The binder in this study covers a mixed surface on the N-terminal domain of an Actinomycetes resolvase: an arginine-rich loop, the start of the helix that follows it, and a neighboring turn between two strands. All complexes here are computer models, and every binding outcome is a prediction drawn from them.

Target sequence: MGLIHAWRMQRLVSDARTAFERGDLTFIAGFDIDTRRRVSMKQIRREIDLIINAVEPIGWECVSVEPFLASVKIDFLRQS

Starting minibinder: NAIEKLKEAIKLLEELEEKAHFLEDEDDRETFYFQFGNIFKFLKEIRKRIEKEPSEEAFKLLRKALKLFNQLVEVHRDIFEKILKQ

Folding the sequences together gives this model.
Amino acid sequence: MGLIHAWRMQRLVSDARTAFERGDLTFIAGFDIDTRRRVSMKQIRREIDLIINAVEPIGWECVSVEPFLASVKIDFLRQS
Amino acid sequence: NAIEKLKEAIKLLEELEEKAHFLEDEDDRETFYFQFGNIFKFLKEIRKRIEKEPSEEAFKLLRKALKLFNQLVEVHRDIFEKILKQ
């Protein structure tokens, strides 16, 4: 796990926390799949799990994971 | 033209989708349906949009989707070769 990935995760968590404190009912996260090189489903699932585990403790619940072109979209609803 | 290439891509994906059910490797099946399946759905939506109301925006999206499809085929060539052997 490199510095660029850690910074992206920190920004994601900050955005999720900001949206929660703002009172948003939904939060949408995601990441891009590099289509110029091979990415296994195991790697994609690992990244999905990392995002869910980082966002849900703030007060969100994952309700959807779906691909969109070269991206993965992860939808969250406010738990409380 | 781009519309003819779109029709050919959709026909190829339909054939591959049917054959992909018989892949032995679960990760290969999941890769195909997760990564290519979403592009396939998007290509069908773009076909409908272009047939109803052609626009420069729709053709830009089509060209982007076709570029992504070609990239995925290149990096996952082994999956396509396995499907074709069946």
């Amino acid at each position: 796990m490199g510095l660029i990935h850690a910074w992206r995760m920190q920004r994601l968590v900050s955005d999720a926390r900001t949206a929660f404190e703002r009172g948003d009912l939904t939060f949408i996260a995601g990441f891009d799949i590099d289509t110029r090189r091979r990415v296994s489903m195991k790697q994609i699932r690992r990244e999905i799990d990392l995002i869910i585990n980082a966002v849900e403790p703030i007060g969100w619940e994952c309700v959807s994971v779906e691909p969109f072109l070269a991206s993965v979209k992860i939808d969250f609803l406010r738990q409380s | 033209n781009a519309i003819e290439k779109l029709k050919e891509a959709i026909k190829l994906l339909e054939e591959l989708e049917e054959k992909a059910h018989f892949l032995e490797d679960e990760d290969d099946r999941e890769t195909f349906y997760f990564q290519f399946g979403n592009i396939f759905k998007f290509l069908k939506e773009i076909r409908k949009r272009i047939e109803k109301e052609p626009s420069e925006e729709a053709f830009k999206l089509l060209r982007k989707a076709l570029k992504l499809f070609n990239q995925l085929v290149e990096v996952h060539r082994d999956i396509f070769e396995k499907i074709l052997k069946q």

Each candidate mutates the working design, meaning the best binder so far. At first this is the starting sequence, which the modeling cannot place reliably on the target.

## Candidate 1

What impact does Leu68Glu/Val75Phe have on predicted binding strength? It decreases. Binder helix 3 gains a charge and a bulky ring, but neither version docks convincingly, so contacts offer no explanation.

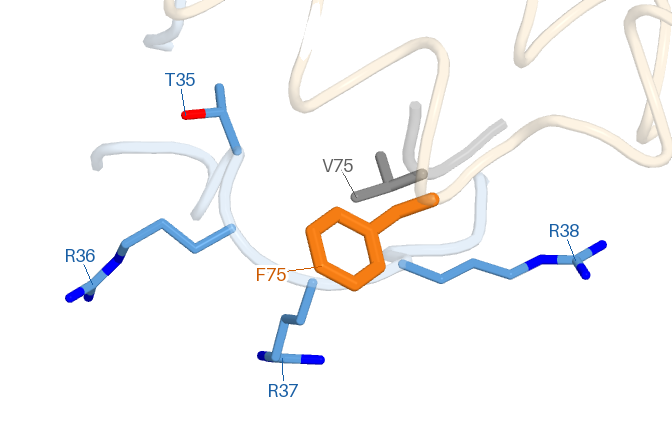
Val75Phe near target Thr35 and Arg36 to Arg38, with the old side chain gray, the new one orange and target residues blue. Only one of the repeated predictions is pictured each time, with dashes for its possible hydrogen bonds; only those that persist from model to model count as bonds in the text.

## Candidate 2

How does Phe42Leu/Leu68Gln fare against the working design? It fares worse in the prediction. Helix 2 loses an aromatic ring and helix 3 becomes more polar. The placement remains uncertain, and neither mutation can be singled out.

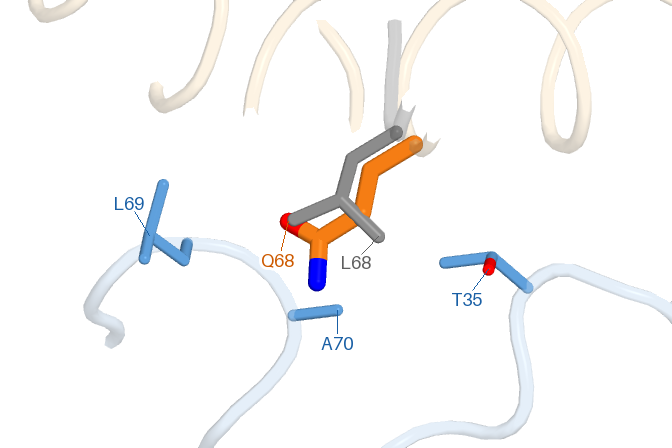
Leu68Gln near target Thr35, Leu69 and Ala70.

## Candidate 3

What does Glu30Lys/Gln71Met do to predicted affinity? It lowers it. A positive charge on helix 2 might be unwelcome near the target's arginines, but without a dependable complex this is speculation.

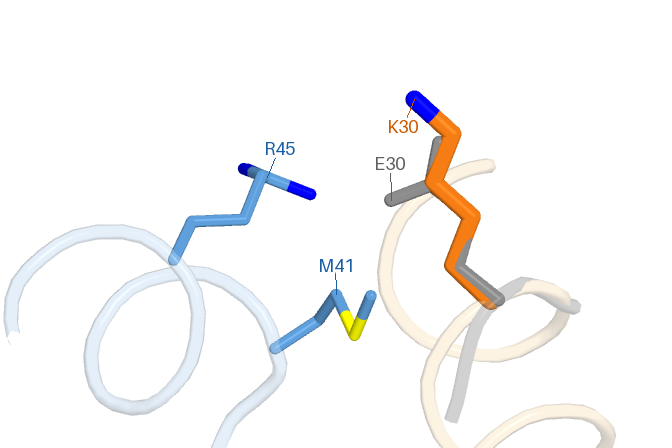
Glu30Lys near target Met41 and Arg45.

## Candidate 4

How does Phe34Val/Val75Gln affect computed binding strength? It decreases. One hydrophobic side chain shrinks and another turns polar, with no trustworthy contacts to show why this matters. The starting sequence remains the working design.

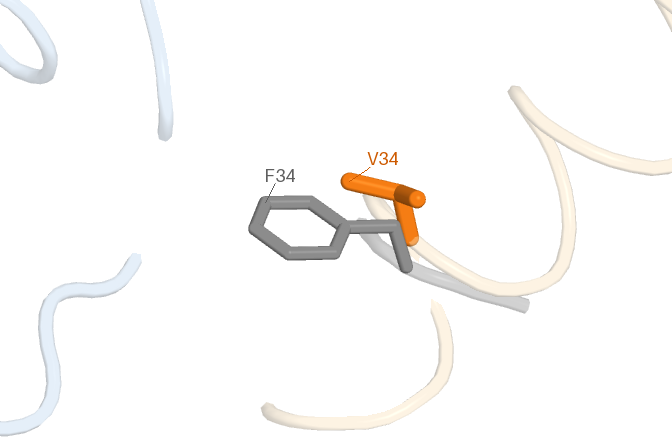
Phe34Val, with the old binder laid onto the new pose and no target residue close enough to draw.

## Candidate 5

How does Gln71Glu compare with the working design? It is predicted to fare better and is carried forward. A credible complex now appears, with Glu71 on helix 3 touching and hydrogen bonding to target Thr35. Glutamine can also form hydrogen bonds, so the advantage may come from placing a negative charge beside the arginine-rich loop.

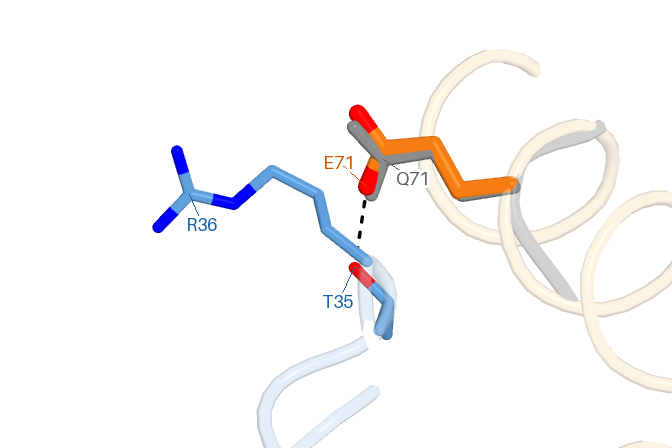
Gln71Glu near target Thr35 and Arg36.

## Candidate 6

What does Phe34Ser do to modeled affinity? It lowers it sharply. Phe34 on helix 2 nestles among target Met41, Ile44, Pro67 and Val72, and with serine the binder has no reliable placement. A small polar group presumably cannot fill this hydrophobic patch.

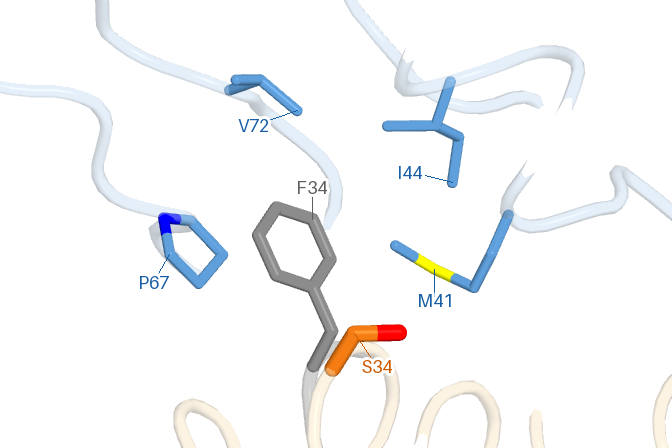
Phe34Ser laid onto the earlier design's pose, with target Met41, Ile44, Pro67 and Val72.

## Candidate 7

What is the impact of Asp27Glu on predicted binding strength? It increases, and the mutation is kept. Asp27 on helix 2 has no lasting contact, whereas Glu27 touches target Met41 and hydrogen bonds to its backbone. The extra methylene probably brings the carboxylate within reach of the start of the target helix, where free backbone amides welcome negative charge.

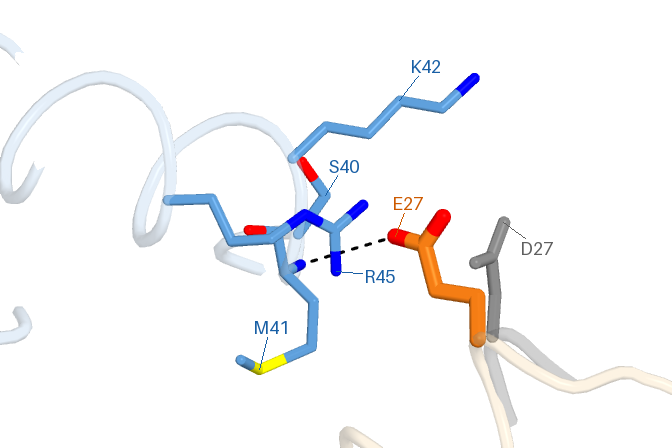
Asp27Glu near target Ser40, Met41, Lys42 and Arg45.

## Candidate 8

How does Val75Ala fare against the working design? It fares far worse in the model. Val75 lies against target Arg36, Arg37 and Arg38, and its backbone hydrogen bonds to the last of these. Alanine keeps only the contact with target Arg37, and binder Asn38 also loses touch with target Leu69. Valine's branches seem to help seat helix 3 against the loop.

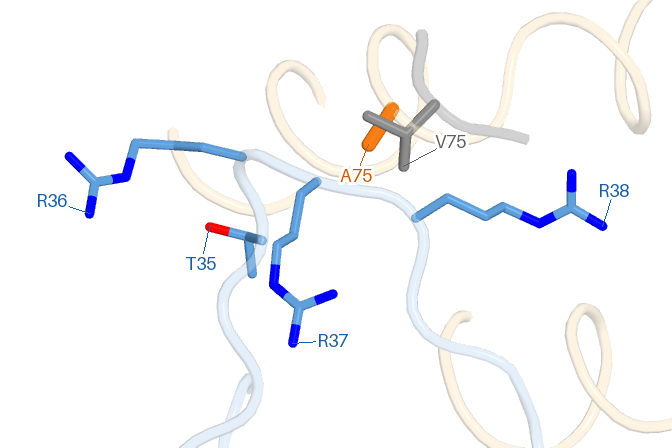
Val75Ala near target Thr35, Arg36, Arg37 and Arg38.

## Candidate 9

What does Thr31Phe/Gln35Leu do to predicted affinity? It raises it, and both helix 2 mutations are kept. Thr31 only grazes target Met41, while Phe31 rests against target Val39 and Ile44. Binder Gln35 gives up a hydrogen bond to the target's Val39 backbone and contacts with its Met41 and Ile44, and Leu35 meets target Ile33 instead.

Binder Leu68 also reaches target Leu69, and binder His76 bonds to the backbone of target Val39. Fuller hydrophobic coverage is a likely reason for the gain, though the credit cannot be divided.

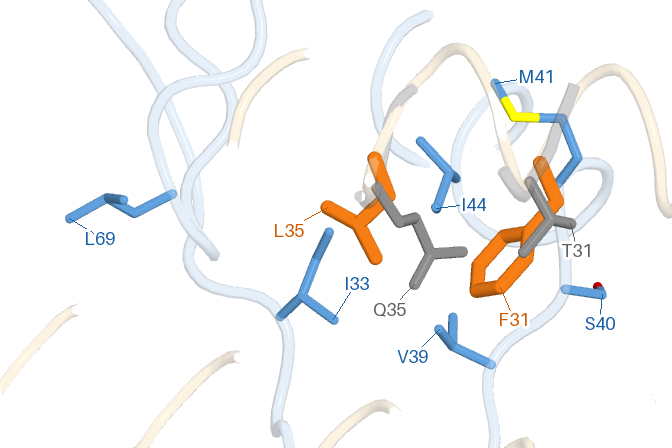
Gln35Leu and Thr31Phe near target Ile33, Val39, Met41, Ile44 and Leu69.

## Candidate 10

How does Leu72Phe/Val75Ala affect computed binding strength? It decreases greatly. On helix 3, Leu72 touches target Thr35, and Phe72 adds target Ile33 and Ala70. However, Ala75 again holds only target Arg37, and binder Ile39 leaves target Leu69. The ring evidently does not make up for the damage already seen with alanine.

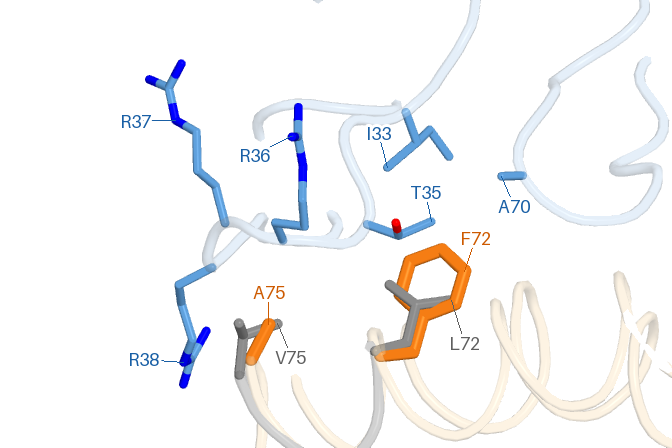
Val75Ala and Leu72Phe near target Ile33, Thr35, Arg36 to Arg38 and Ala70.

## Candidate 11

How does Phe31Pro/Phe42Lys compare with the working design? It is predicted to fare far worse, and the docking becomes unreliable. Binder Phe31 had covered target Val39 and Ile44, and binder Phe42 target Phe68 and Leu69. Proline may distort helix 2, lysine puts charge against a greasy surface, and either could be responsible.

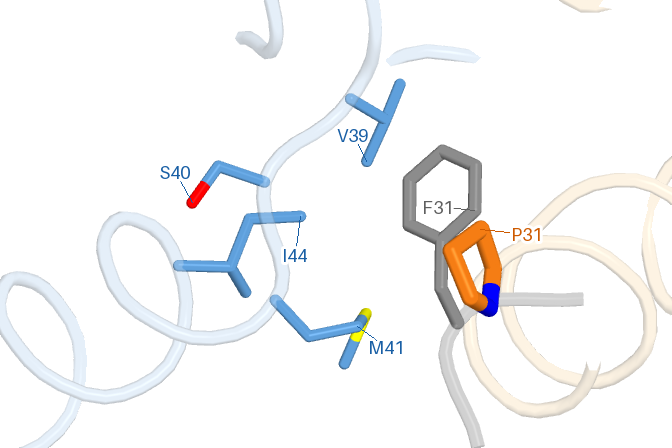
Phe31Pro near target Val39, Ser40, Met41 and Ile44.

## Candidate 12

What does Phe31Val/Asn38Pro do to modeled affinity? It lowers it sharply. Val31 touches target Met41 in place of Val39 and Ile44. Binder Asn38 lies along target Pro67, Phe68 and Leu69 and hydrogen bonds to the Leu69 backbone, but proline retains only target Pro67.

Other contacts shift too: binder Asp28 gains a salt bridge to target Arg38, while binder Glu27 loses one to target Arg45. The gains apparently cannot offset the weakened grip of helix 2.

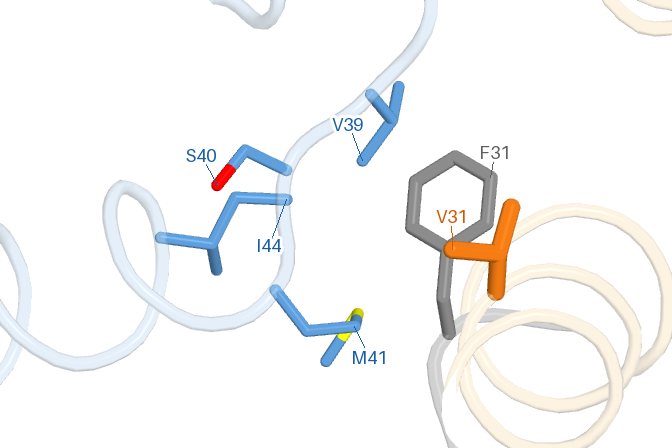
Phe31Val near target Val39, Ser40, Met41 and Ile44.

## Candidate 13

What impact does Lys64Glu/Lys85Ala have on predicted binding strength? It is essentially unaffected, and the working design stays. Neither helix 3 position holds a steady target contact before or after, which probably explains the indifference.

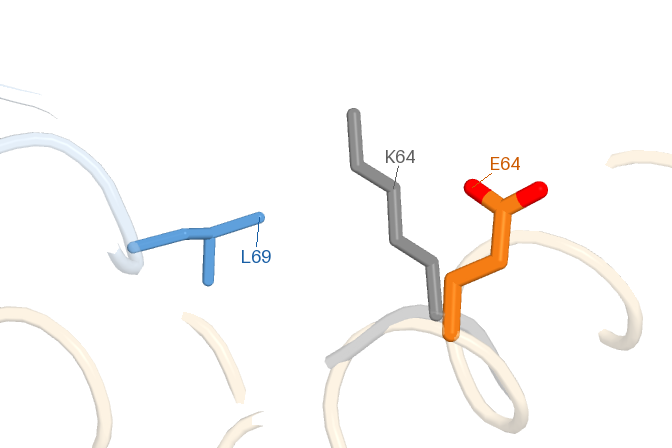
Lys64Glu with target Leu69.

## Candidate 14

How does Phe34Leu/His76Asp fare against the working design? It fares far worse in the prediction, with no dependable placement. Leucine may underfill the patch that Phe34 occupies. Aspartate also removes the histidine that leans on target Arg38 and bonds to the backbone of target Val39. The two effects cannot be separated.

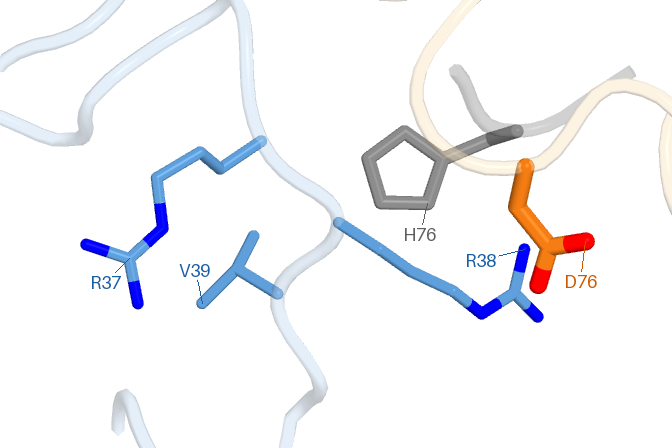
His76Asp laid onto the earlier design's pose, with target Arg37, Arg38 and Val39.

## Candidate 15

What does Asn38Pro alone do to predicted affinity? It lowers it. Proline again keeps target Pro67 but loses target Phe68 and Leu69, including the hydrogen bond, and it may strain helix 2. Binder Glu30 and Leu68 also part from target Met41 and Ala70, respectively. The drop is smaller than in candidate 12, suggesting that Phe31Val adds harm there.

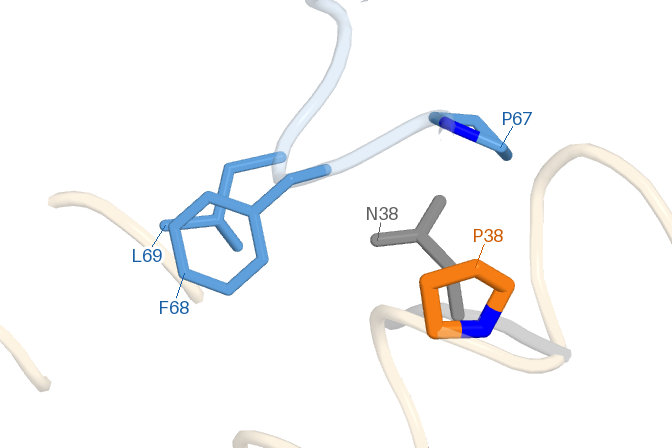
Asn38Pro near target Pro67, Phe68 and Leu69.

## Candidate 16

How does Leu72Phe alone affect computed binding strength? It decreases, though less than when paired with Val75Ala. The ring reaches beyond target Thr35 to Ile33 and Ala70, but binder Leu35 loses target Ile33 and binder Ile39 loses target Leu69. The added bulk may crowd helix 2 out of its own contacts.

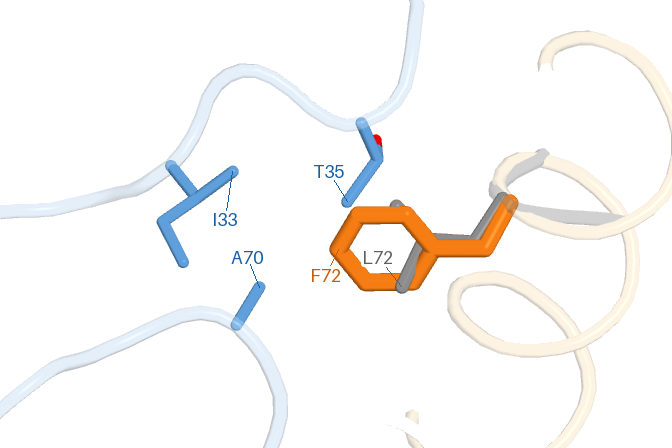
Leu72Phe near target Ile33, Thr35 and Ala70.

## Candidate 17

How does Leu35Ile/Leu68Ile compare with the working design? It is predicted to fare better, and both mutations are kept. Binder Ile35 retains target Ile33 and adds target Ile44, while Ile68 touches target Thr35, Leu69 and Ala70 just as leucine does. Binder Asp28 gains a salt bridge to target Arg38, although binder Glu30 loses target Met41 and binder Val75 loses its backbone hydrogen bond. Isoleucine's branching may fit more snugly, but neither mutation is tested alone.

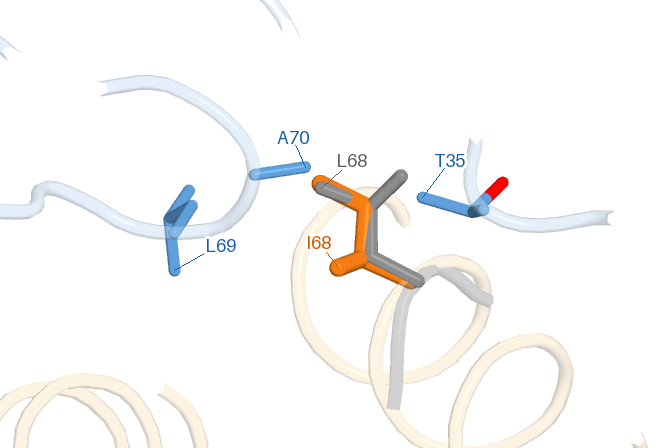
Leu68Ile near target Thr35, Leu69 and Ala70.

## The final design

Candidate 17 is the best overall. It carries Asp27Glu/Thr31Phe/Gln35Ile/Leu68Ile/Gln71Glu and is predicted to bind far better than the starting sequence, through a confidently modeled interface.

Final sequence: NAIEKLKEAIKLLEELEEKAHFLEDEEDREFFYFIFGNIFKFLKEIRKRIEKEPSEEAFKLLRKALKIFNELVEVHRDIFEKILKQ

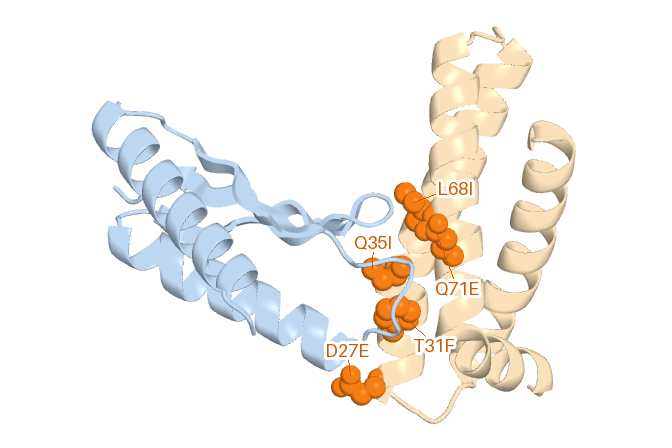
The whole final complex, with the target pale blue, the binder pale orange and side chains that differ from the start as orange spheres.

## What this target wants

The predictions favor a hydrophobic face on binder helix 2. Phe34 fills the patch of target Met41, Ile44, Pro67 and Val72, while Phe31 and Ile35 extend the coverage to target Val39 and Ile33. Binder Ile39 and Phe42 lie against the target's turn, where binder Asn38 supplies a hydrogen bond to the Leu69 backbone.

On helix 3, the models favor moderately sized aliphatic side chains, namely Ile68, Leu72 and Val75, with His76 bonding to the backbone of the target loop. Acidic binder residues line the edges: Glu27 and Glu30 pair with target Arg45, Asp28 and Asp78 pair with target Arg38, and Glu71 hydrogen bonds to target Thr35. Glu27 also bonds to the backbone of target Lys42.

The clearest changes to avoid, according to the predictions, are a small polar residue at binder position 34, alanine at 75, proline at 38 and phenylalanine at 72. Replacing binder Phe31, Phe42 or His76 also looks risky, though that evidence comes only from paired mutations.